Reading a nanobody interface one variant at a time

The target is a bacterial protein annotated as DNA polymerase subunit beta, and the sequence used here may be a single domain of it.

Target sequence: MKATEEKLNIIKSLKALLTSHFGTNIQDVILFGSQLKGTSTKFSDFDVLIVLKDDYDWQYQDMITDVVYDMELNYDILFDKHLVSLNEMKNSLKGEEPIYKNAIKHGLYA

The binder is a nanobody of 117 residues, numbered sequentially along the chain rather than by an antibody scheme.

Starting design: QVQLVESGGGLVQSGDSLRLSCTASGRISGFNVLGWYRQAPGKRRELVADIYLFGITDYADSVKGRFTISRDNTKDTVYLQMNSLKPEDTAVYYCNAYSVRREKSYWGKGTQVTVSS

Backbone model:
């Protein structure tokens, strides 16, 4: 079985859905964590990092959450989503956190 | 199958600079990490520098401030600029690429760098 290819299809679908709502501001969707490493159960969340071109506020985060929720309902999947902007990755303490660096370095890109 | 070919090695004097190149037979944008490793006689292969997406780089402590890794996606090439070379930098330098999607590392055959005192 090509488990990685199936996971790739899931996150490509998420990226396509997000892009349909938010356009080219969606830079990347990156799968990491237990689903990538094969240590998950069928009830484990899909850890995803959503990389945005622009900085964002709480209202924008809520809109992204709503779109992710629509996919969760339609596909019977749970996502544990994380957001970061390109600026945050380069210029903030958030970008230095291990969770974001590990996702960027070792994650599966949509 | 992706092939990696290193070039730019040679014999230099202490204090000199060299630039190593590694050209891939495929698109380097498809790899999570590209890097340089080195192996001196009688020692284990060690990481020198890695370059990831979004401009993230890592360096071994022994080369920080002296070596710079970079990439040119249009030429499918990764570079290692080595300044202020020391005799302890003498080694075979290997290019490496890793793809999470393919679950596979690719290695070049290496290029010798020799730094005389």

The site on the target includes helix residues such as Leu8, Leu36, Leu86, Met89, Ile104, Lys105 and His106, strand residues such as Asp28, Val51, Leu108 and Tyr109, and the loop residue Gly107. The binder approaches it with its three variable loops, CDR1, CDR2 and CDR3. All structures and effects on binding here are computed estimates, untested by experiment. Each variant is made from the best design so far and compared with it.

Imagine a variant that differs from the starting design only by Y52W and L53R, both in CDR2. How would its affinity compare?

Result: Higher, by prediction, and both changes are kept. Binder Tyr52 rests against target Lys105, while the larger tryptophan also reaches Lys101 and Ile104. Arg53 retains the leucine's contact with target Tyr109 and adds a salt bridge to Asp28. Target Lys105 also switches its salt bridge from binder Asp58 to Asp50 and gains contacts with binder Asn32 and Val33. Broader packing and new charge pairing may both help, but their shares cannot be separated.

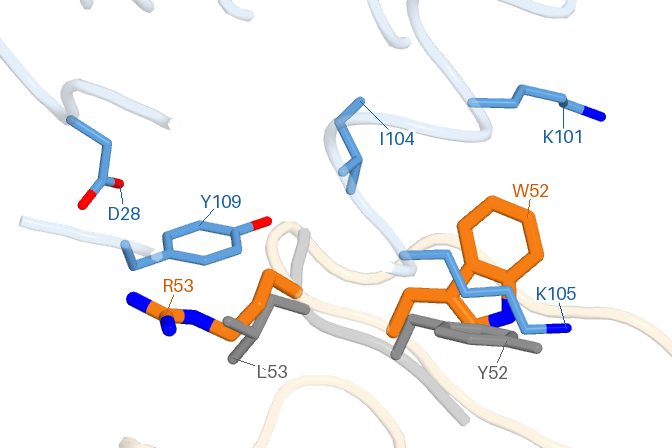
Y52W and L53R near target Asp28, Lys101, Ile104, Lys105 and Tyr109, with old side chains in gray, new ones in orange and target residues in blue. These views use one predicted model apiece and draw its polar contacts as dashes; a bond that most other predictions lack is treated as absent in the text.

Do F54K in CDR2 and E103Q in CDR3 together reduce affinity?

Result: Yes, the predicted drop is large, and both are discarded. Binder Phe54 lies in a mostly nonpolar patch that includes target Val51, Leu86, Met89, Ile104 and Tyr109, while binder Glu103 hydrogen bonds to target Thr4. The variant has no reliable modelled placement. Putting a charged lysine into that patch is a plausible cause, though the second change may contribute.

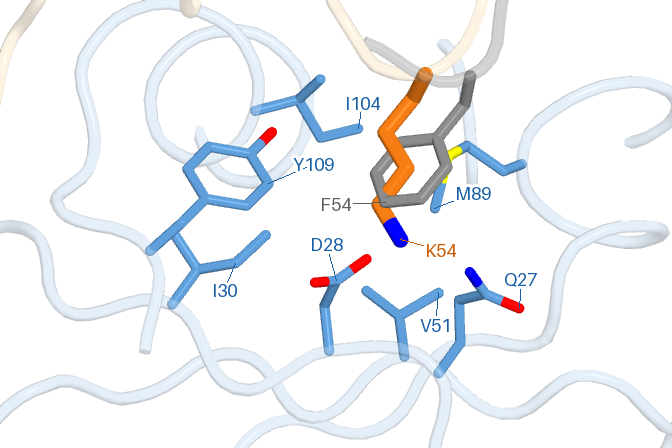
F54K laid onto the earlier design's pose, near target Asp28, Val51, Met89, Ile104 and Tyr109.

Tighter or looser binding after N32V in CDR1?

Result: Much looser, as modelled, so Asn32 stays. This binder asparagine hydrogen bonds to the backbone of target Lys105 and Gly107. A valine side chain cannot make such bonds, which may be why no convincing complex emerges.

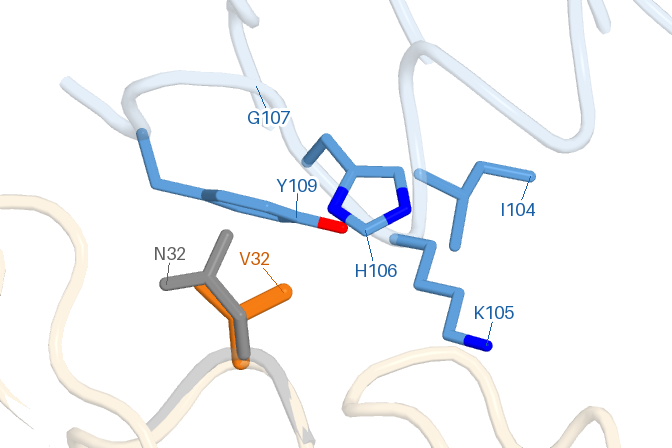
N32V laid onto the earlier design's pose, near target Lys105, His106 and Gly107.

Is the F54Y variant predicted to be the better binder?

Result: Yes, and it becomes the best design so far. Binder Tyr54 preserves the ring's nonpolar packing and adds a hydrogen bond to target Asp28, along with a backbone hydrogen bond involving target Lys90. Binder Arg53 gives up its salt bridge to Asp28. Tyrosine seems to suit a greasy patch with an acid at its edge, offering a ring to one and a hydroxyl to the other.

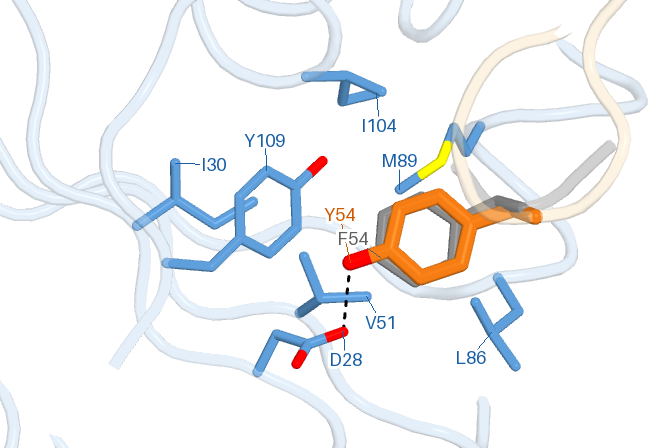
F54Y among target Asp28, Val51, Leu86, Met89, Ile104 and Tyr109.

Suppose the only change is Y54R. How would affinity compare?

Result: It is predicted to be far lower, and Tyr54 remains. Arginine could in principle pair with target Asp28, but the variant finds no dependable position on the target. As with lysine earlier, a flexible, charged side chain appears to be a poor substitute for a ring among these nonpolar residues.

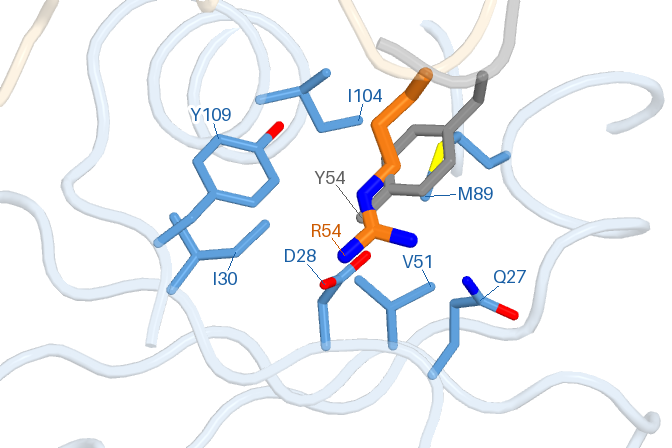
Y54R laid onto the earlier design's pose, near target Asp28, Val51, Met89, Ile104 and Tyr109.

Does R53L, a return to the starting residue, reduce affinity?

Result: Yes, sharply in the prediction, so Arg53 is retained. Either residue lies against target Tyr109, and the arginine's salt bridge is already gone. Nearby, binder Tyr54 trades contact with target Ile104 for Gln27, and binder Arg101 no longer sits close to target Lys12. Arg53 may help seat the loop, but these small shifts do not explain so large a loss.

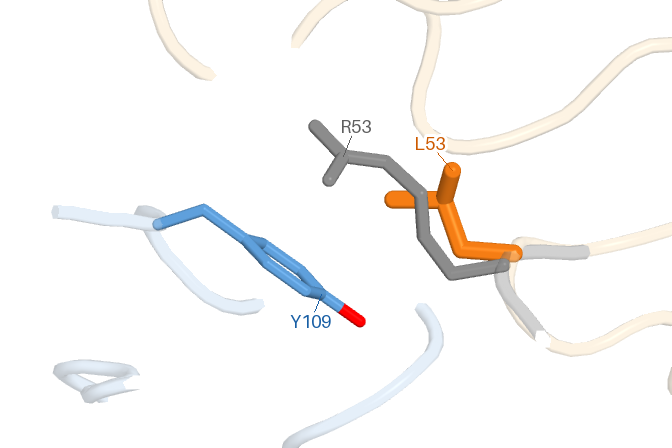
R53L beside target Tyr109.

Tighter or looser after N32D?

Result: Far looser is the prediction, and the change is dropped. No trustworthy pose is found. Aspartate has nearly the shape of asparagine but cannot donate hydrogen bonds, and its charge would repel backbone carbonyl oxygens. This suggests that binder Asn32 acts as a donor to target Lys105 and Gly107.

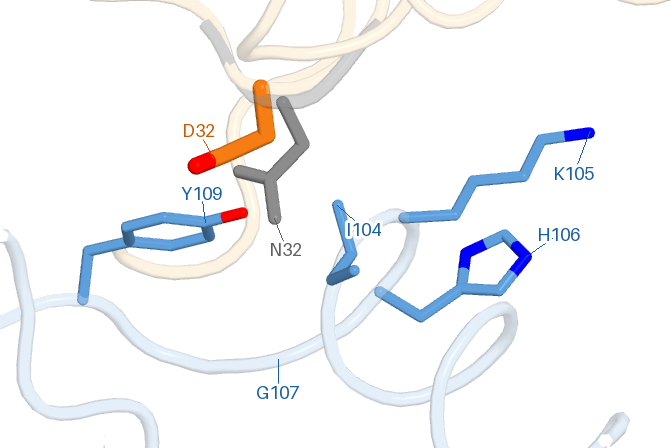
N32D near target Lys105, His106 and Gly107.

Is a variant with N32Y and the CDR3 change V100H predicted to bind better?

Result: No, much worse, and neither is kept. The changes replace the binder's backbone-binding asparagine and a valine nestled against target Leu36, His106, Gly107 and Leu108. The variant cannot be placed with confidence. Either new ring could crowd its surroundings, although losing Asn32 might be enough by itself.

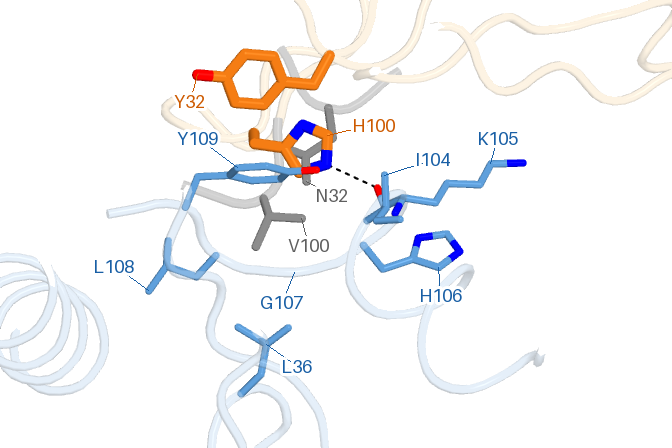
N32Y and V100H near target Leu36, Lys105, His106, Gly107 and Leu108.

Picture a variant that differs only by V100Q. Where would its affinity stand?

Result: Lower, according to the prediction, so Val100 stays. Binder Gln100 touches the same target residues as the valine but gains no hydrogen bond. A polar amide beside target Leu36 and Leu108 probably pays for shedding water and gets little back. The same neighbours need not mean an equally good fit.

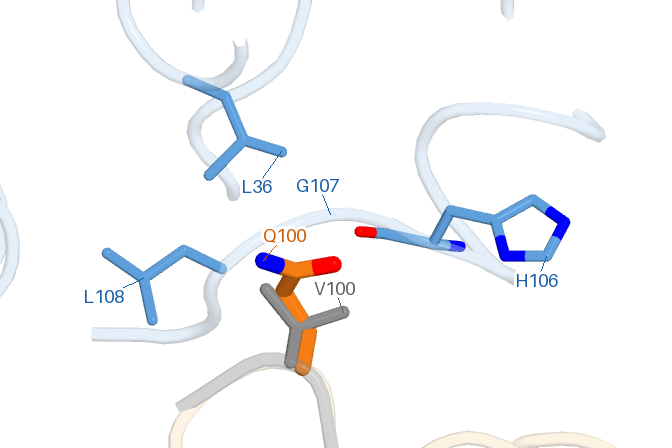
V100Q against target Leu36, His106, Gly107 and Leu108.

Does Y54L reduce affinity?

Result: Yes, predicted affinity falls, and the tyrosine is retained. Binder Leu54 still meets target Val51, Met89, Ile104 and Tyr109, but loses Leu86 and the hydrogen bonds with Asp28 and Lys90. The setback is milder than with arginine, suggesting that nonpolar bulk supplies part of what this patch needs.

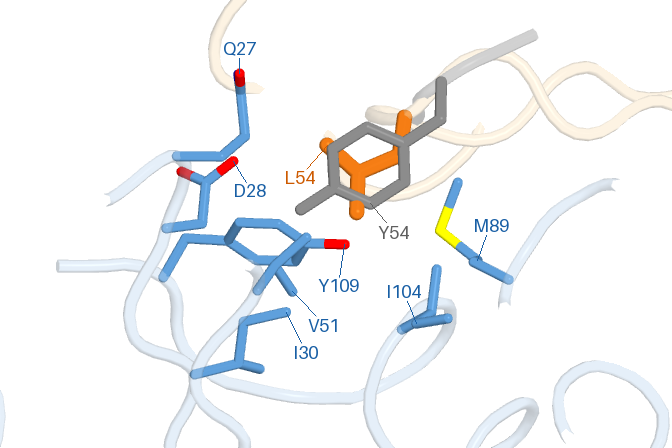
Y54L near target Asp28, Val51, Met89, Ile104 and Tyr109.

Tighter or looser after G55D in CDR2?

Result: Tighter, as computed, and Asp55 is carried forward. Neither glycine nor aspartate at this binder position has a lasting contact with the target, so contacts do not explain the gain. An effect on loop shape or overall charge is possible.

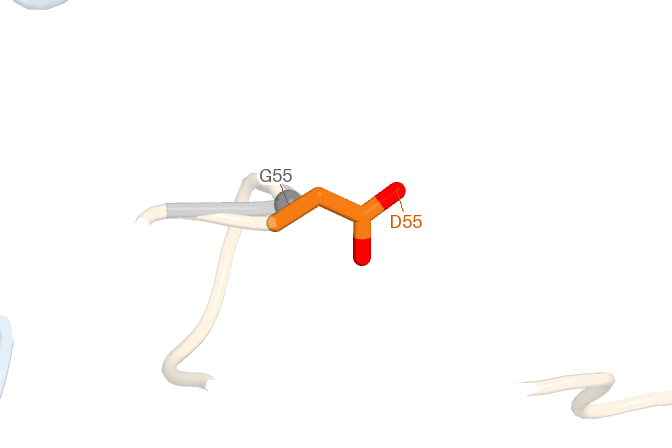
G55D, with no target residue close enough to be drawn.

Is Y54F predicted to give the better binder now that Asp55 is present?

Result: No, a worse one, so Tyr54 holds its place. Binder Phe54 keeps the nonpolar contacts and picks up target Tyr109, which the tyrosine no longer touches in the best design so far. It loses the hydrogen bond to target Asp28, and binder Arg53 resumes its salt bridge there. That exchange apparently does not make up for the hydroxyl, in agreement with the earlier F54Y result.

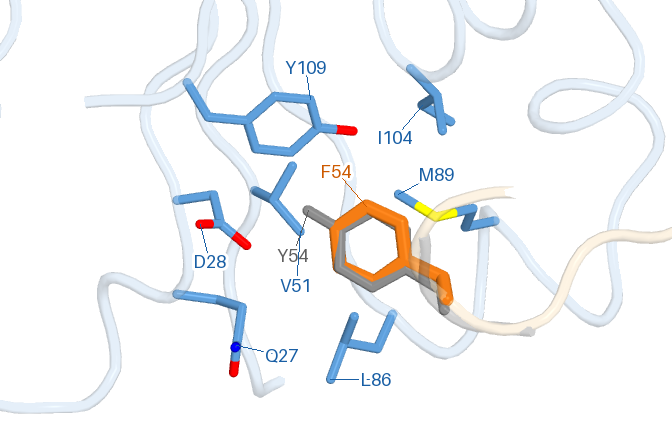
Y54F among target Asp28, Val51, Leu86, Met89, Ile104 and Tyr109.

Consider a variant with V33A in CDR1 and E103D in CDR3. How would its affinity compare?

Result: It is predicted to be higher, and both changes are adopted. Binder Ala33 only grazes target Lys105, where valine made firm contact, and Asp103 loses the glutamate's hydrogen bond to target Thr4. Meanwhile binder Asn32 and Tyr98 settle against Lys105, and Tyr98 hydrogen bonds to target His106. Shorter side chains may let their neighbours fit more closely, though neither change can be credited alone.

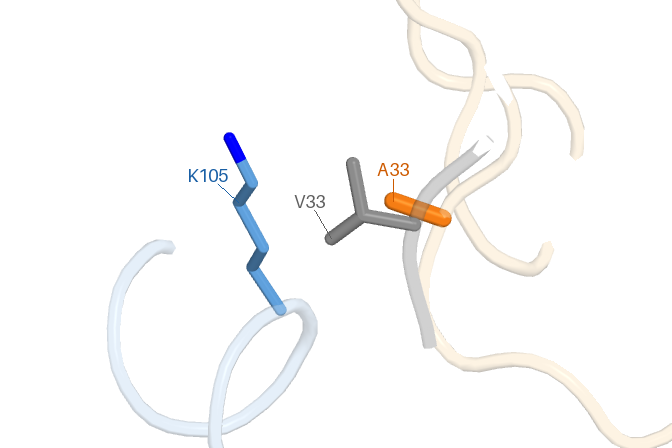
V33A beside target Lys105.

Does N32L reduce affinity?

Result: Yes, by a wide predicted margin, and it is rejected. Binder Leu32 cannot make the asparagine's hydrogen bonds and instead leans on target Tyr109 as the whole binder shifts. Target Lys105 loses binder Asp50 and Tyr98, and target Lys101 exchanges binder Trp52 for Ile56. Salt bridges form from binder Arg53 to target Asp28 and from binder Asp58 to Lys105, but do not rescue the variant. Asn32 appears to hold the binder in register.

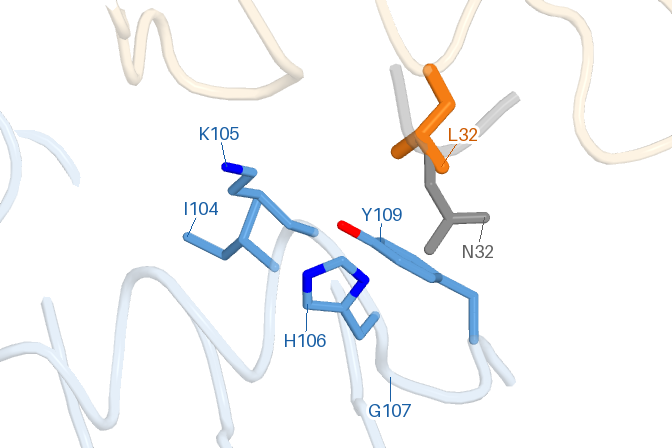
N32L near target Lys105, Gly107 and Tyr109.

Tighter or looser after Y54G together with R101F in CDR3?

Result: The prediction is much looser, and the pair is set aside. Glycine removes the binder side chain that fills the nonpolar patch and bonds to target Asp28. Phenylalanine replaces an arginine lying against target Leu8 and Leu108. No credible pose results, and this variant alone cannot show which change is responsible.

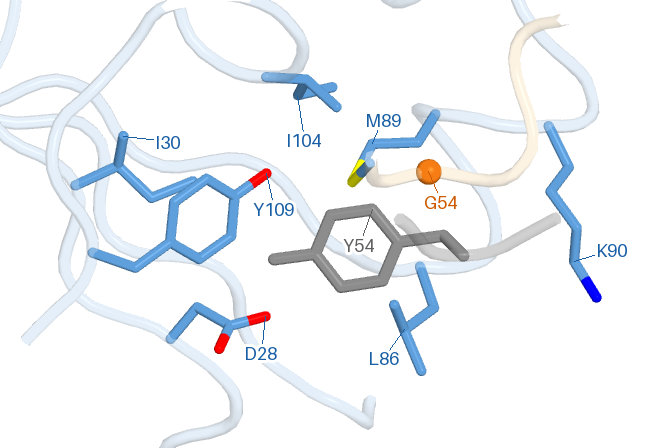
Y54G near target Asp28, Leu86, Met89, Ile104 and Tyr109.

Is R101F on its own predicted to make a better binder?

Result: No, a comparable one, so Arg101 stays. Binder Phe101 keeps the contacts with target Leu8 and Leu108, adds Thr4 and Glu5, and removes a positive charge close to target Lys12. These apparent advantages bring no clear gain. Since this change is tolerated, Y54G is the likely cause of the previous loss.

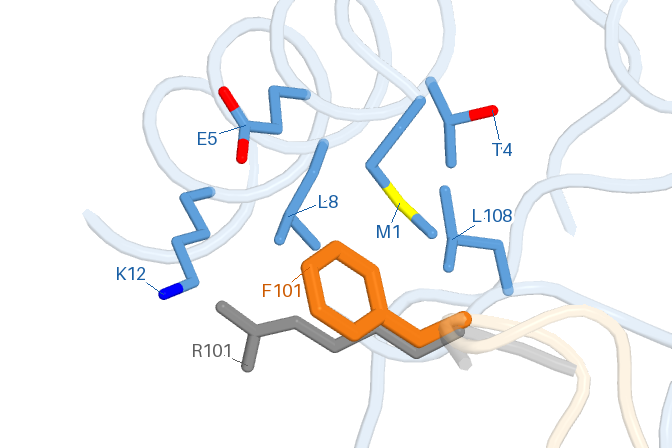
R101F near target Thr4, Glu5, Leu8, Lys12 and Leu108.

Imagine making R53L and V100E together. How would affinity compare?

Result: Far lower, in the prediction, and neither is carried forward. The variant has no well-defined placement. It swaps out the binder arginine beside target Tyr109 and puts a charge next to target Leu36 and Leu108. Glutamate probably suits that spot poorly, but R53L was already very costly alone, so the effect of V100E is uncertain.

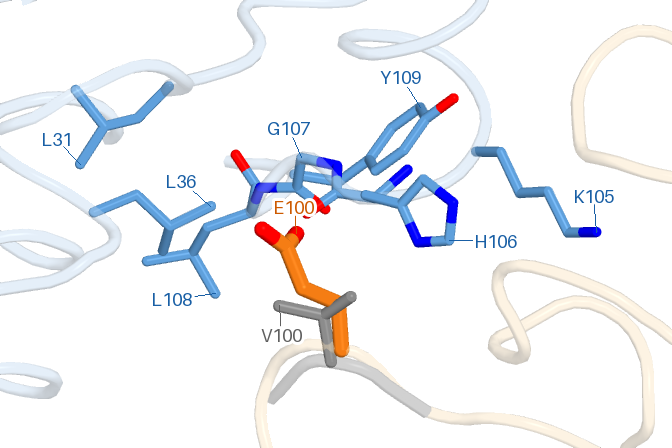
V100E laid onto the earlier design's pose, near target Leu36, His106, Gly107 and Leu108.

Do N32T and the CDR3 change Y98F reduce affinity?

Result: Yes, greatly, as modelled, and both are discarded. No reliable complex is found. Threonine may be too short to reproduce binder Asn32's bonds to the target backbone, and phenylalanine lacks the hydroxyl with which binder Tyr98 presumably bonds to target His106. Either loss could matter.

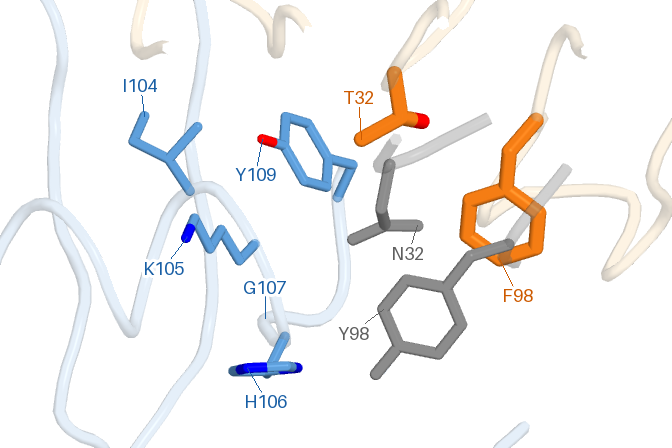
N32T and Y98F near target Lys105, His106 and Gly107.

The best design overall carries V33A, Y52W, L53R, F54Y, G55D and E103D. It is predicted to bind far better than the starting design, and its interface is modelled with confidence.

Final design: QVQLVESGGGLVQSGDSLRLSCTASGRISGFNALGWYRQAPGKRRELVADIWRYDITDYADSVKGRFTISRDNTKDTVYLQMNSLKPEDTAVYYCNAYSVRRDKSYWGKGTQVTVSS

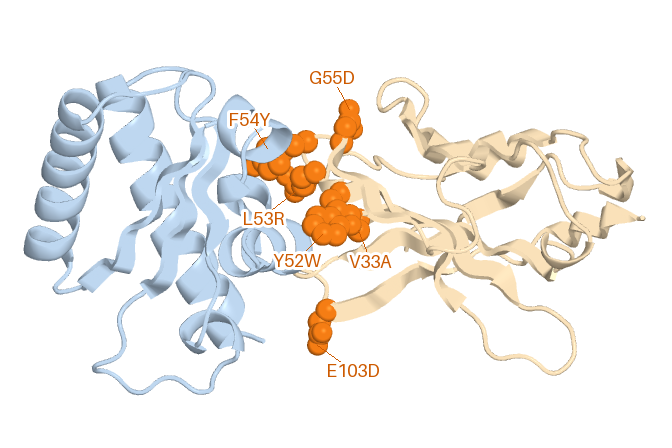
The whole final complex, with the target in pale blue, the binder in pale orange and side chains that differ from the start as orange spheres.

For this target, the predictions favor asparagine at binder position 32, bonded to the backbone of target Lys105 and Gly107. They favor tyrosine at binder position 54, with its ring against target Val51, Leu86, Met89 and Ile104 and its hydroxyl serving Asp28. Arginine is preferred to leucine at position 53, and compact, nonpolar valine suits position 100 beside target Leu36 and Leu108. The favored arrangement also surrounds target Lys105 with binder Asp50, Trp52 and Tyr98, though none is tested singly. Binder position 101 accepts arginine or phenylalanine, Asp55 helps without steady contact, and Ala33 and Asp103 are supported only as a pair.

The predictions argue against replacing binder Asn32, even with a close relative, against a positive charge or a smaller side chain at position 54, and against a polar side chain at position 100.